The target is a CopY family transcriptional regulator: MPTSATEATPAQTPPRHGYMTDKDRYLDRLKRIEGQVRGVHRMVADEQYCIDILTQVSALTRALQAVALGLLDDHLKHCVLEAAHAGGDDADAKIKEATDAINRLVRS

The starting nanobody, numbered sequentially along its chain, was: QVQLQESGGGLVQAGGSLRLSCVASGRTSGIILTVWFRQAPGKERKFVAAITILSTFYAESVKGRFTISRDNAKNTVHLQMNSLKPEDTAVYYCHSWSLETNEHYWGKGTQVTVSS

Modelled complex:
């Protein structure tokens, strides 16, 4: 008997590509962020008005935060899906394992 | 630091609906994952549904029938259970994890009984 116990997804949309596509999207966003950092460097070097520089820093910060939030949620998604698939006494252990790993990465 | 309190359980006939609530009190700002589990008598505790920062997830056995949602103003996570079946009978537990403290919190559970 197939026992596809669980599958959890946000709003059911067809998958486009696998992990490689998601990786490419992250790399593209990070490449844009690199450009934004170089732009801020030039603005400081050119002694541009500090409010204009701070505006660009704020935009850069939000862009990086969006990447971080997506990565965190992808990890939680992976771990929740693993727990849902396990289906038994392993579910809460899988959640705890994943949250411990995330905590180590974020720990200061 | 955080206390979770479930409510909304009870006895309902098959096909009926119940809405469970999990209210978090205390320092709740760091909670980024809330999970509903259920445990039938003599059986293992099983995953039901989860809500993260951006996403919701469901066990296959409840997909399309149950909906998890969050009301941040009230620090409450809800589990709307529709089209209930006798096999949904269990104690339902709310579980939350705080990234800020790395603490896991459990409620005491609420009984759901679905009669045929």
């Amino acid at each position: 008997m197939p026992t596809s116990a669980t599958e959890a997804t946000p709003a059911q949309t067809p998958p486009r590509h696998g992990y490689m596509t998601d990786k490419d999207r992250y790399l593209d966003r990070l490449k844009r962020i690199e450009g934004q950092v170089r732009g801020v460097h030039r603005m400081v070097a050119d002694e541009q008005y500090c409010i204009d520089i701070l505006t660009q820093v704020s935009a850069l910060t939000r862009a990086l935060q969006a990447v971080a939030l997506g990565l965190l949620d992808d990890h939680l998604k992976h771990c929740v899906l693993e727990a849902a698939h396990a289906g038994g006494d392993d579910a809460d252990a899988k959640i705890k394992e994943a949250t411990d790993a995330i905590n180590r990465l974020v720990r200061s | 630091q955080v206390q979770l309190q479930e409510s909304g359980g009870g006895l309902v006939q098959a096909g009926g609906s119940l809405r469970l609530s999990c209210v978090a009190s205390g320092r709740t700002s760091g909670i980024i994952l809330t999970v509903w589990f259920r445990q039938a008598p003599g059986k293992e505790r099983k995953f039901v549904a989860a809500i993260t920062i951006l996403s919701t997830f469901y066990a296959e056995s409840v997909k399309g029938r149950f909906t998890i949602s969050r009301d941040n103003a009230k620090n409450t996570v809800h589990l709307q259970m529709n089209s209930l079946k006798p096999e949904d009978t269990a104690v339902y537990y709310c579980h939350s994890w705080s990234l800020e403290t790395n603490e896991h919190y459990w409620g005491k559970g609420t009984q759901v009984t679905v009669s045929s």

All structures and outcomes here were computed rather than measured, so real binding may differ.

The first mutant, Ile53Tyr + Phe57Tyr + Ala59Ile, changed the nanobody's second binding loop, CDR2. The starting design had no reliable placement on the target, so what its residues touched was unknown. The combination was predicted to be neutral and was not kept. Tyr53 lay against the target's Leu69 and made a backbone hydrogen bond to its Asp73, while Tyr57 met the target's Lys77 and Val80, and Ile59 its Ala84. These plausible contacts did not explain the lack of a gain.

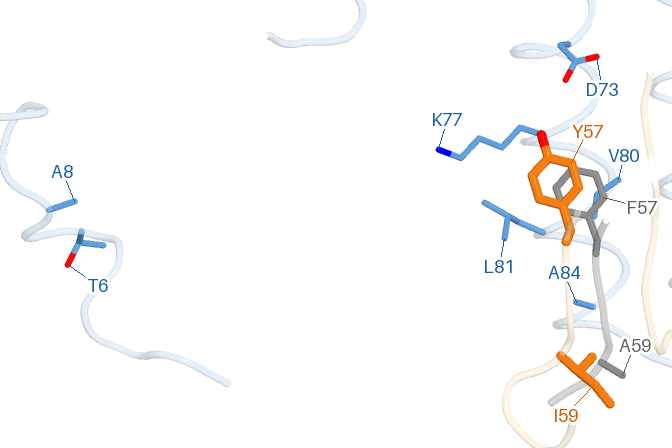
Phe57Tyr and Ala59Ile, with old side chains in gray, new ones in orange, and target residues including Lys77, Val80 and Ala84 in blue. Throughout, dashed lines are the polar contacts of just the one model drawn; only those that persist from model to model count as bonds in the text.

Ser55Lys replaced a small polar CDR2 residue, whose partners were likewise unknown, with a long, positively charged one. Predicted binding stayed about the same. The nanobody still had no dependable position on the target, so an added charge here was apparently not enough to settle it.

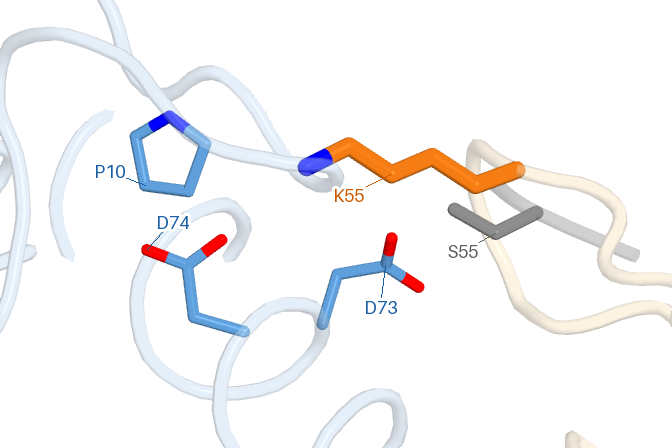
Ser55Lys, shown with the target's Pro10, Asp73 and Asp74.

Leu33Trp + Ile53Leu + Trp97Phe exchanged one hydrophobic residue for another in each of the starting design's three loops. This mutant was predicted to bind worse. It yielded no trustworthy complex, and the loss could not be traced to any one substitution.

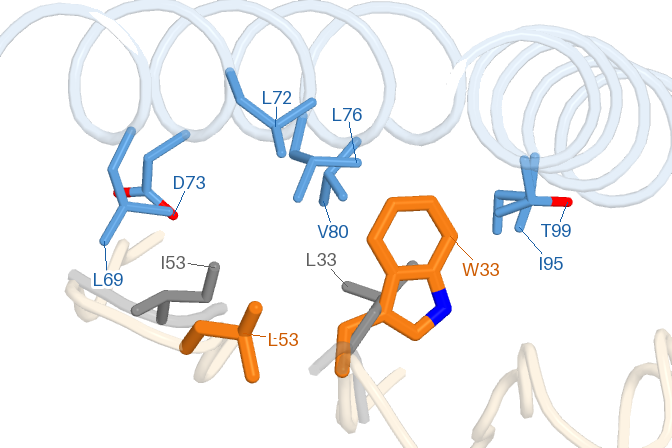
Leu33Trp and Ile53Leu, with target residues including Leu72, Asp73 and Leu76.

Next, Thr56Ser + Ala59His + Asn102Tyr removed a methyl group in CDR2 and added rings in CDR2 and CDR3. The set was expected to reduce affinity relative to the start. How the two proteins met remained uncertain, leaving no structural explanation.

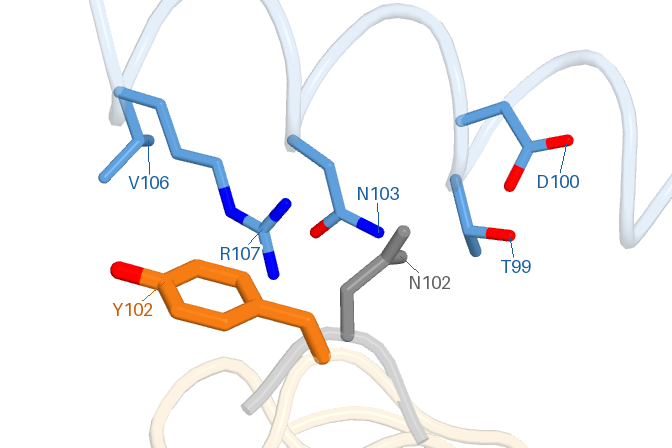
Asn102Tyr, with target residues including Asp100, Asn103 and Arg107.

Ile32Trp + Ser55Met + Asn102His enlarged a side chain in each loop, again at positions with no established contacts. By the score, it was inferior to the starting design. The extra bulk brought no convincing binding orientation, and the cause of the decline was unclear.

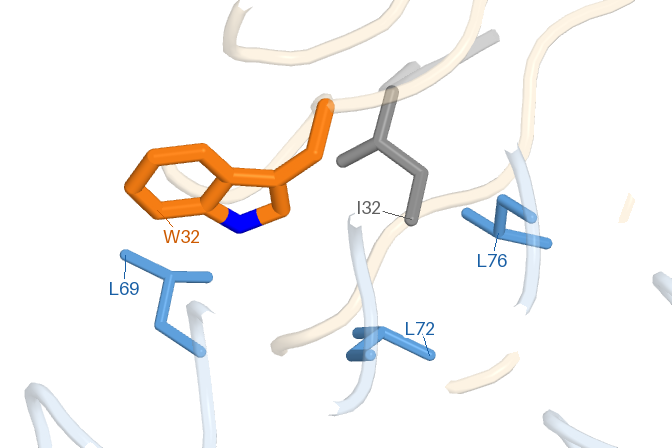
Ile32Trp and the target's Leu69, Leu72 and Leu76.

Tyr58Phe took the hydroxyl off an aromatic CDR2 residue of the still unchanged starting design. No real change in affinity was expected. With the mutant's placement also unresolved, this said little about what the hydroxyl might do in a formed interface.

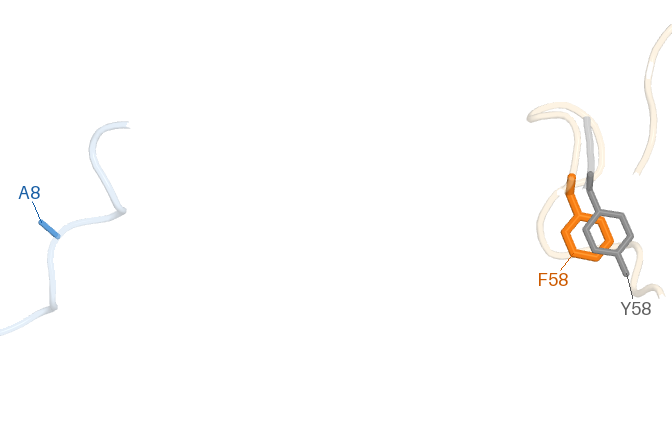
Tyr58Phe, drawn with the target's Ala8.

Val35Phe put an aromatic ring in place of a short, branched CDR1 side chain with no known partners. The mutant was predicted to bind far better and became the best design so far. The nanobody now took up a defined position, with Phe35 packed against the target's Val80, Ala83 and Ile95. These helical residues form a nonpolar patch, and the ring probably filled space there that valine was too short to reach.

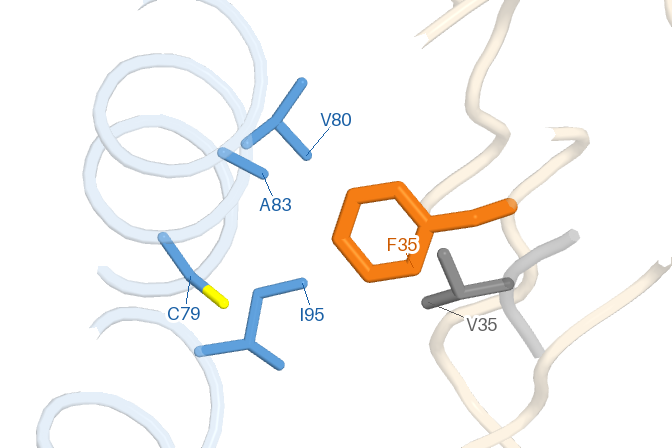
Val35Phe beside the target's Cys79, Val80, Ala83 and Ile95.

Phe35Leu then swapped that ring, with its contacts to the target's Val80, Ala83 and Ile95, for a smaller aliphatic group. The substitution was predicted to be deleterious, and Phe35 stayed. Leu35 lost the target's Val80 and only grazed its Ala83 and Ile95. Being hydrophobic was seemingly not enough, since the side chain also needed the size and shape to span the patch.

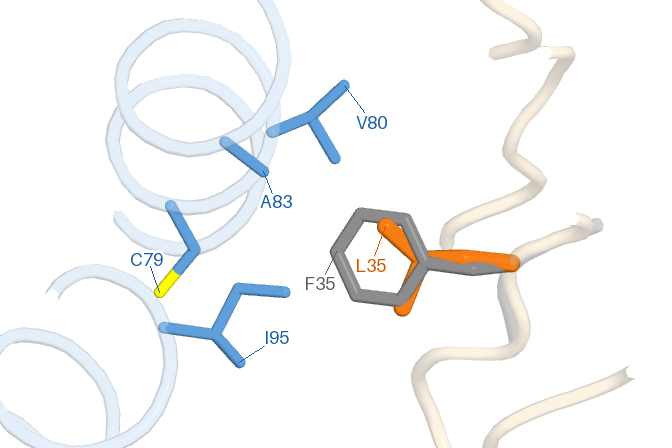
Phe35Leu beside the target's Cys79, Val80, Ala83 and Ile95.

Phe57Arg introduced a positive charge where the nanobody's ring had rested on the target's Lys77 and Val80. It was predicted to be neutral and was not adopted here. Arg57 still touched the target's Val80, with Leu81 replacing Lys77 as its other partner. The hydrocarbon stretch of arginine can pack against nonpolar residues, which may have made up for the missing ring.

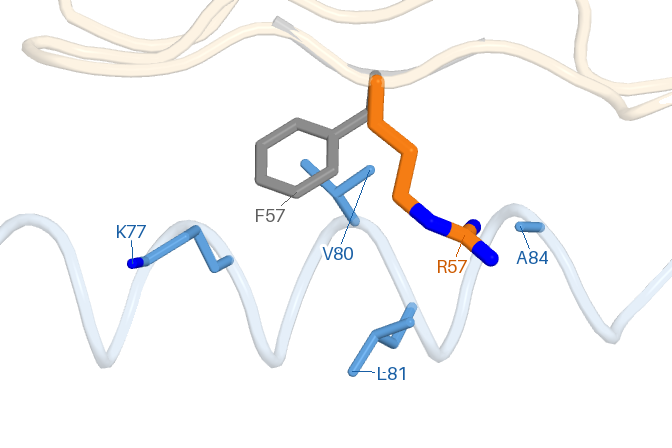
Phe57Arg with the target's Lys77, Val80, Leu81 and Ala84.

Leu33Phe + Ile53Phe + Leu54Gly altered residues gathered along one target helix. Leu33 had touched the target's Leu76, Ile53 its Leu72, Asp73 and Leu76, and Leu54 its Asp73; the latter two also made backbone hydrogen bonds to that aspartate. The mutant was expected to reduce affinity sharply, and it could no longer be placed reliably. The rings may have crowded the helix, or glycine may have loosened CDR2, but these effects could not be separated.

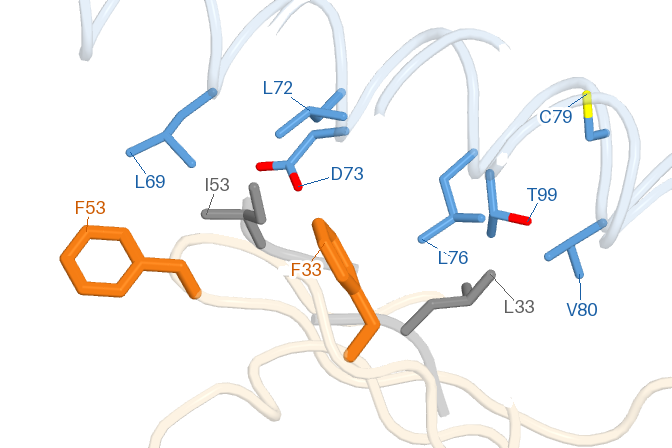
Leu33Phe and Ile53Phe, with target residues including Leu72, Asp73 and Leu76.

Phe57Tyr added a hydroxyl to the ring that lay on the target's Lys77 and Val80. By the score, this mutant was about level with the best design so far, which was retained. Tyr57 kept both partners. Elsewhere, the nanobody's Leu33 reached the target's Cys79 and its Phe37 and Phe47 reached the target's Ala83, while its Phe37 and His95 lost the target's Ile95. The gains and losses may simply have cancelled.

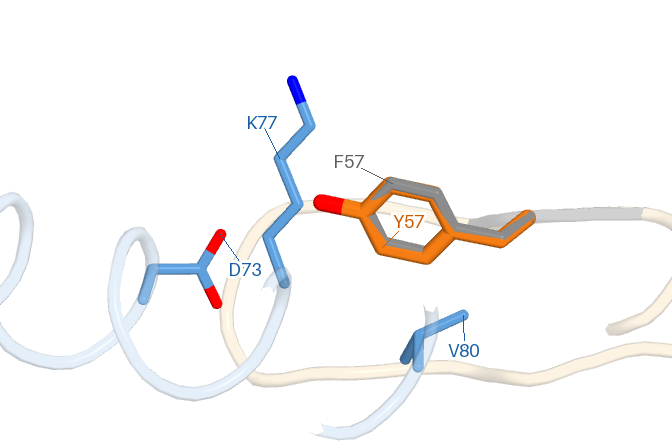
Phe57Tyr with the target's Asp73, Lys77 and Val80, the earlier nanobody superimposed on the new pose.

Leu33Tyr changed only the CDR1 leucine that leaned on the target's Leu76. The result was predicted to bind far worse, and no credible arrangement of the complex remained. Tyrosine was probably too bulky or too polar for this spot. That reading also fit the losses with tryptophan and phenylalanine here, although both had come with other substitutions.

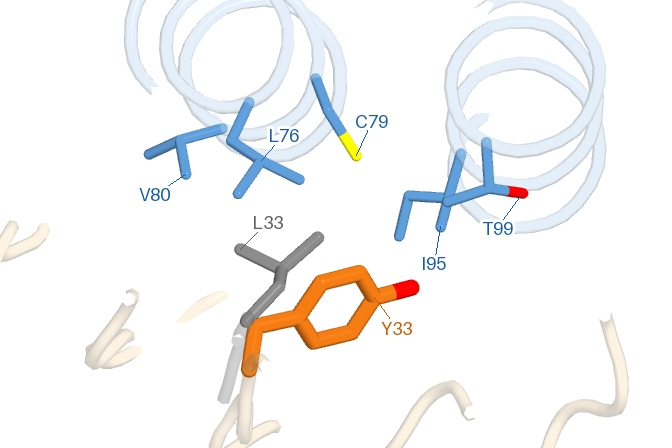
Leu33Tyr, with target residues including Leu76, Cys79 and Val80.

Phe35Tyr placed a hydroxyl on the ring seated among the target's Val80, Ala83 and Ile95. It was expected to reduce affinity. Yet Tyr35 kept those partners and added a hydrogen bond to the backbone of the target's Cys79. The nanobody's Leu33 and Phe37 also gained packing on the target's Cys79 and Ala83, respectively, and its Arg45 gained a hydrogen bond to the target's Gly88 backbone. The contacts alone did not explain the loss. Possibly, stripping water from the hydroxyl cost more than the new interactions returned.

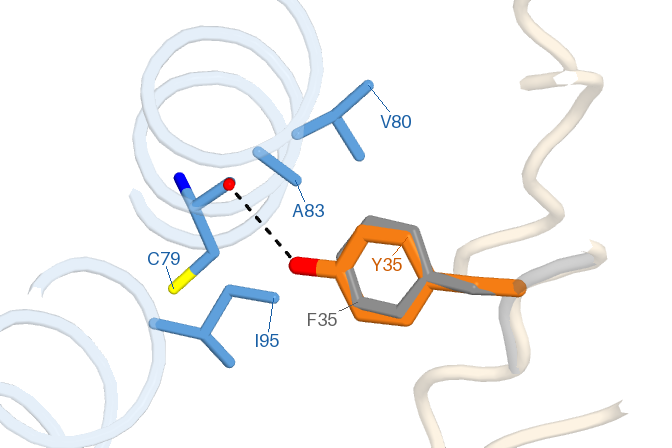
Phe35Tyr with the target's Cys79, Val80, Ala83 and Ile95, the earlier nanobody superimposed on the new pose.

Phe57Arg + Trp97Tyr + Asn102Leu combined the earlier arginine with two CDR3 substitutions. Phe57 had touched the target's Lys77 and Val80, and Trp97 its Leu76, Thr99 and Ile102. The nanobody's Asn102 had hydrogen-bonded to the target's Asp100 and rested against its Asn103. Together the substitutions were predicted to be beneficial, and all three joined Phe35 in the best design so far.

Arg57 again lay on the target's Val80 and Leu81. Tyr97 gave up the target's Leu76, kept its Thr99 and Ile102, and hydrogen-bonded to its Asn103. Leu102 lost the bond to the target's Asp100, but made a backbone hydrogen bond to its Asn103 and packed on its Asn103, Val106 and Arg107. Among other shifts, the nanobody's Ile53 reached the target's Leu69, Arg45 gained a hydrogen bond to the target's Gly88 backbone, and Ser55 traded a bond to the target's Asp73 for contact with its Lys77. Since Phe57Arg alone had been neutral, a better CDR3 fit was the likely reason, though neither substitution there could be credited individually.

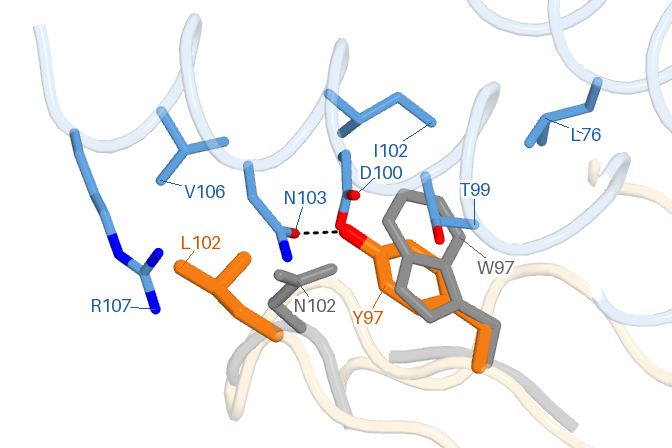
Trp97Tyr and Asn102Leu, with target residues including Thr99, Ile102, Asn103 and Val106.

Ser98Thr added a methyl group to a CDR3 residue that had no lasting contact with the target. The mutant was predicted to bind about equally well, and serine was retained. Threonine found no consistent partner either, which probably accounted for the indifference, although the nanobody's Arg45 lost its recently gained bond to the target's Gly88.

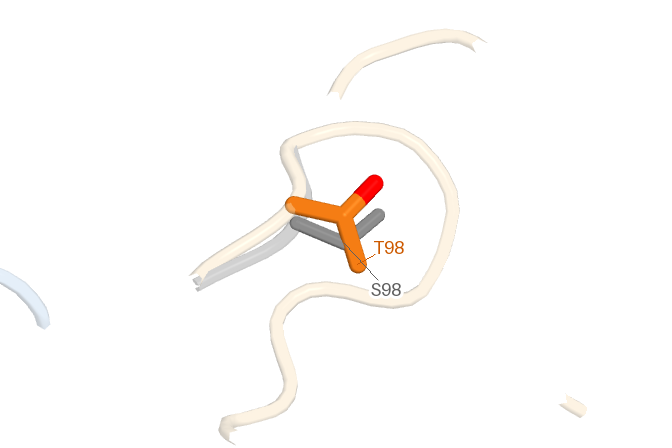
Ser98Thr, with no target residue near enough to be drawn.

Ile53Val + Leu102Asp + His104Tyr involved both CDR2 and CDR3. Ile53 had packed on the target's Leu69, Leu72, Asp73 and Leu76, and Leu102 on its Asn103, Val106 and Arg107, while His104 had hydrogen-bonded to its Thr99. This mutant was far inferior by the score, and its position on the target became uncertain. Valine may have left a gap, aspartate put a charge where leucine had made nonpolar contact, and tyrosine may not have reproduced histidine's bond. Any of them could have been responsible.

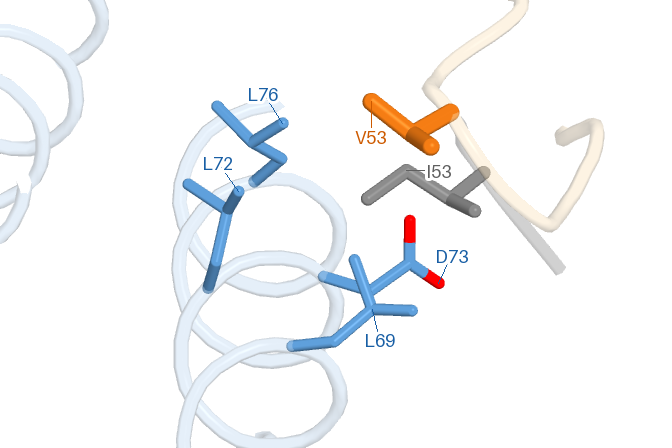
Ile53Val and the target's Leu69, Leu72, Asp73 and Leu76.

Tyr97Gln put a flexible amide in place of the ring that lay on the target's Thr99 and Ile102 and hydrogen-bonded to its Asn103. It was predicted to be strongly deleterious, with no dependable binding geometry left. Glutamine can form hydrogen bonds but lacks the broad surface of tyrosine or tryptophan, so lost packing was the likely cause. Not every ring need suffice, as phenylalanine here had been part of an unfavorable combination.

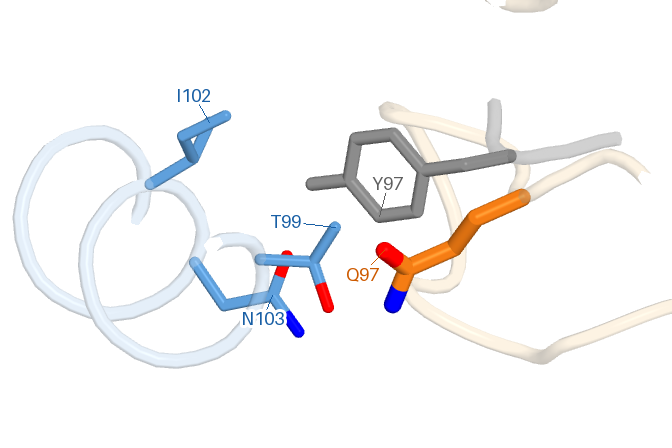
Tyr97Gln with the target's Thr99, Ile102 and Asn103, the mutant superimposed on the earlier design's pose.

Thr52Glu + Ser55Trp + Leu99Ile also spanned CDR2 and CDR3. Thr52 had hydrogen-bonded to the target's Asp73 and touched its Leu76 and Lys77, while Ser55 had touched its Lys77, and Leu99 its Val106. The mutant was predicted to bind far worse. Trp55 hydrogen-bonded to the target's Asp73 and spread over its Leu76, Lys77 and Val80, and Ile99 met its Ile102 and Val106. However, Glu52 sat near the target's negative Asp73, and the nanobody's Arg57 near the target's positive Lys77. Phe35 also lost the target's Ala83. Repulsion between like charges plausibly outweighed the added packing, although no substitution was tested alone.

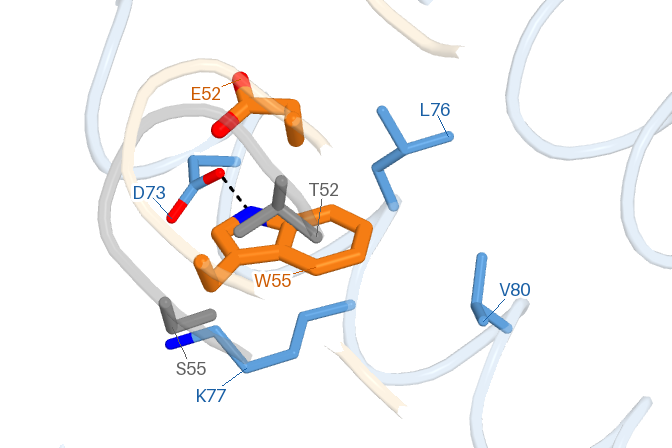
Ser55Trp and Thr52Glu with the target's Asp73, Leu76, Lys77 and Val80.

The best design overall carried Val35Phe + Phe57Arg + Trp97Tyr + Asn102Leu. It was predicted to bind far better than the start, with moderate confidence in the modelled interface.

Its sequence was: QVQLQESGGGLVQAGGSLRLSCVASGRTSGIILTFWFRQAPGKERKFVAAITILSTRYAESVKGRFTISRDNAKNTVHLQMNSLKPEDTAVYYCHSYSLETLEHYWGKGTQVTVSS

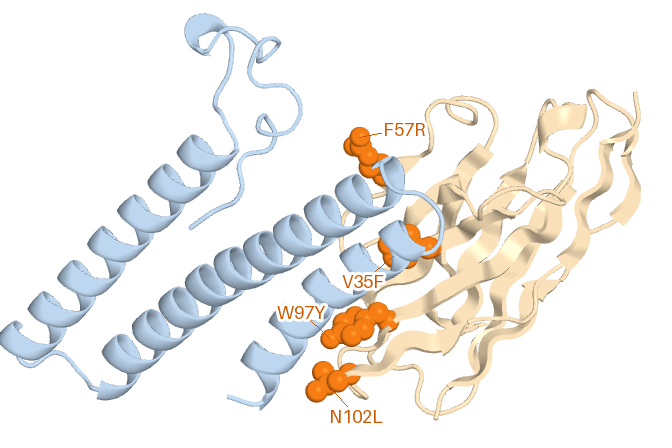
The whole final complex, with the target in pale blue, the nanobody in pale orange, and side chains that differ from the start as orange spheres.

The predictions favored a binder that covers the nonpolar faces of this target's helices with closely fitted side chains. The clearest preference was for phenylalanine at nanobody position 35, against the target's Val80, Ala83 and Ile95, with the framework's Phe37 and Phe47 packing nearby. At position 33, leucine suited the target's Leu76. In CDR2, Thr52 and the backbone at positions 53 and 54 hydrogen-bonded to the target's Asp73, while Ile53 covered the neighboring target leucines. The framework's Arg45 added a salt bridge to the target's Asp92.

In CDR3, the favored arrangement was tyrosine at 97 together with leucine at 102, combining packing along the target's Thr99 to Arg107 stretch with hydrogen bonds to its Asn103. Nanobody position 57 accepted phenylalanine, tyrosine or arginine, and position 98 serine or threonine. The predictions argued against a smaller side chain or an added hydroxyl at 35, tyrosine at 33 and glutamine at 97. Less certainly, they also disfavored other rings at 33 and a negative charge beside the target's Asp73.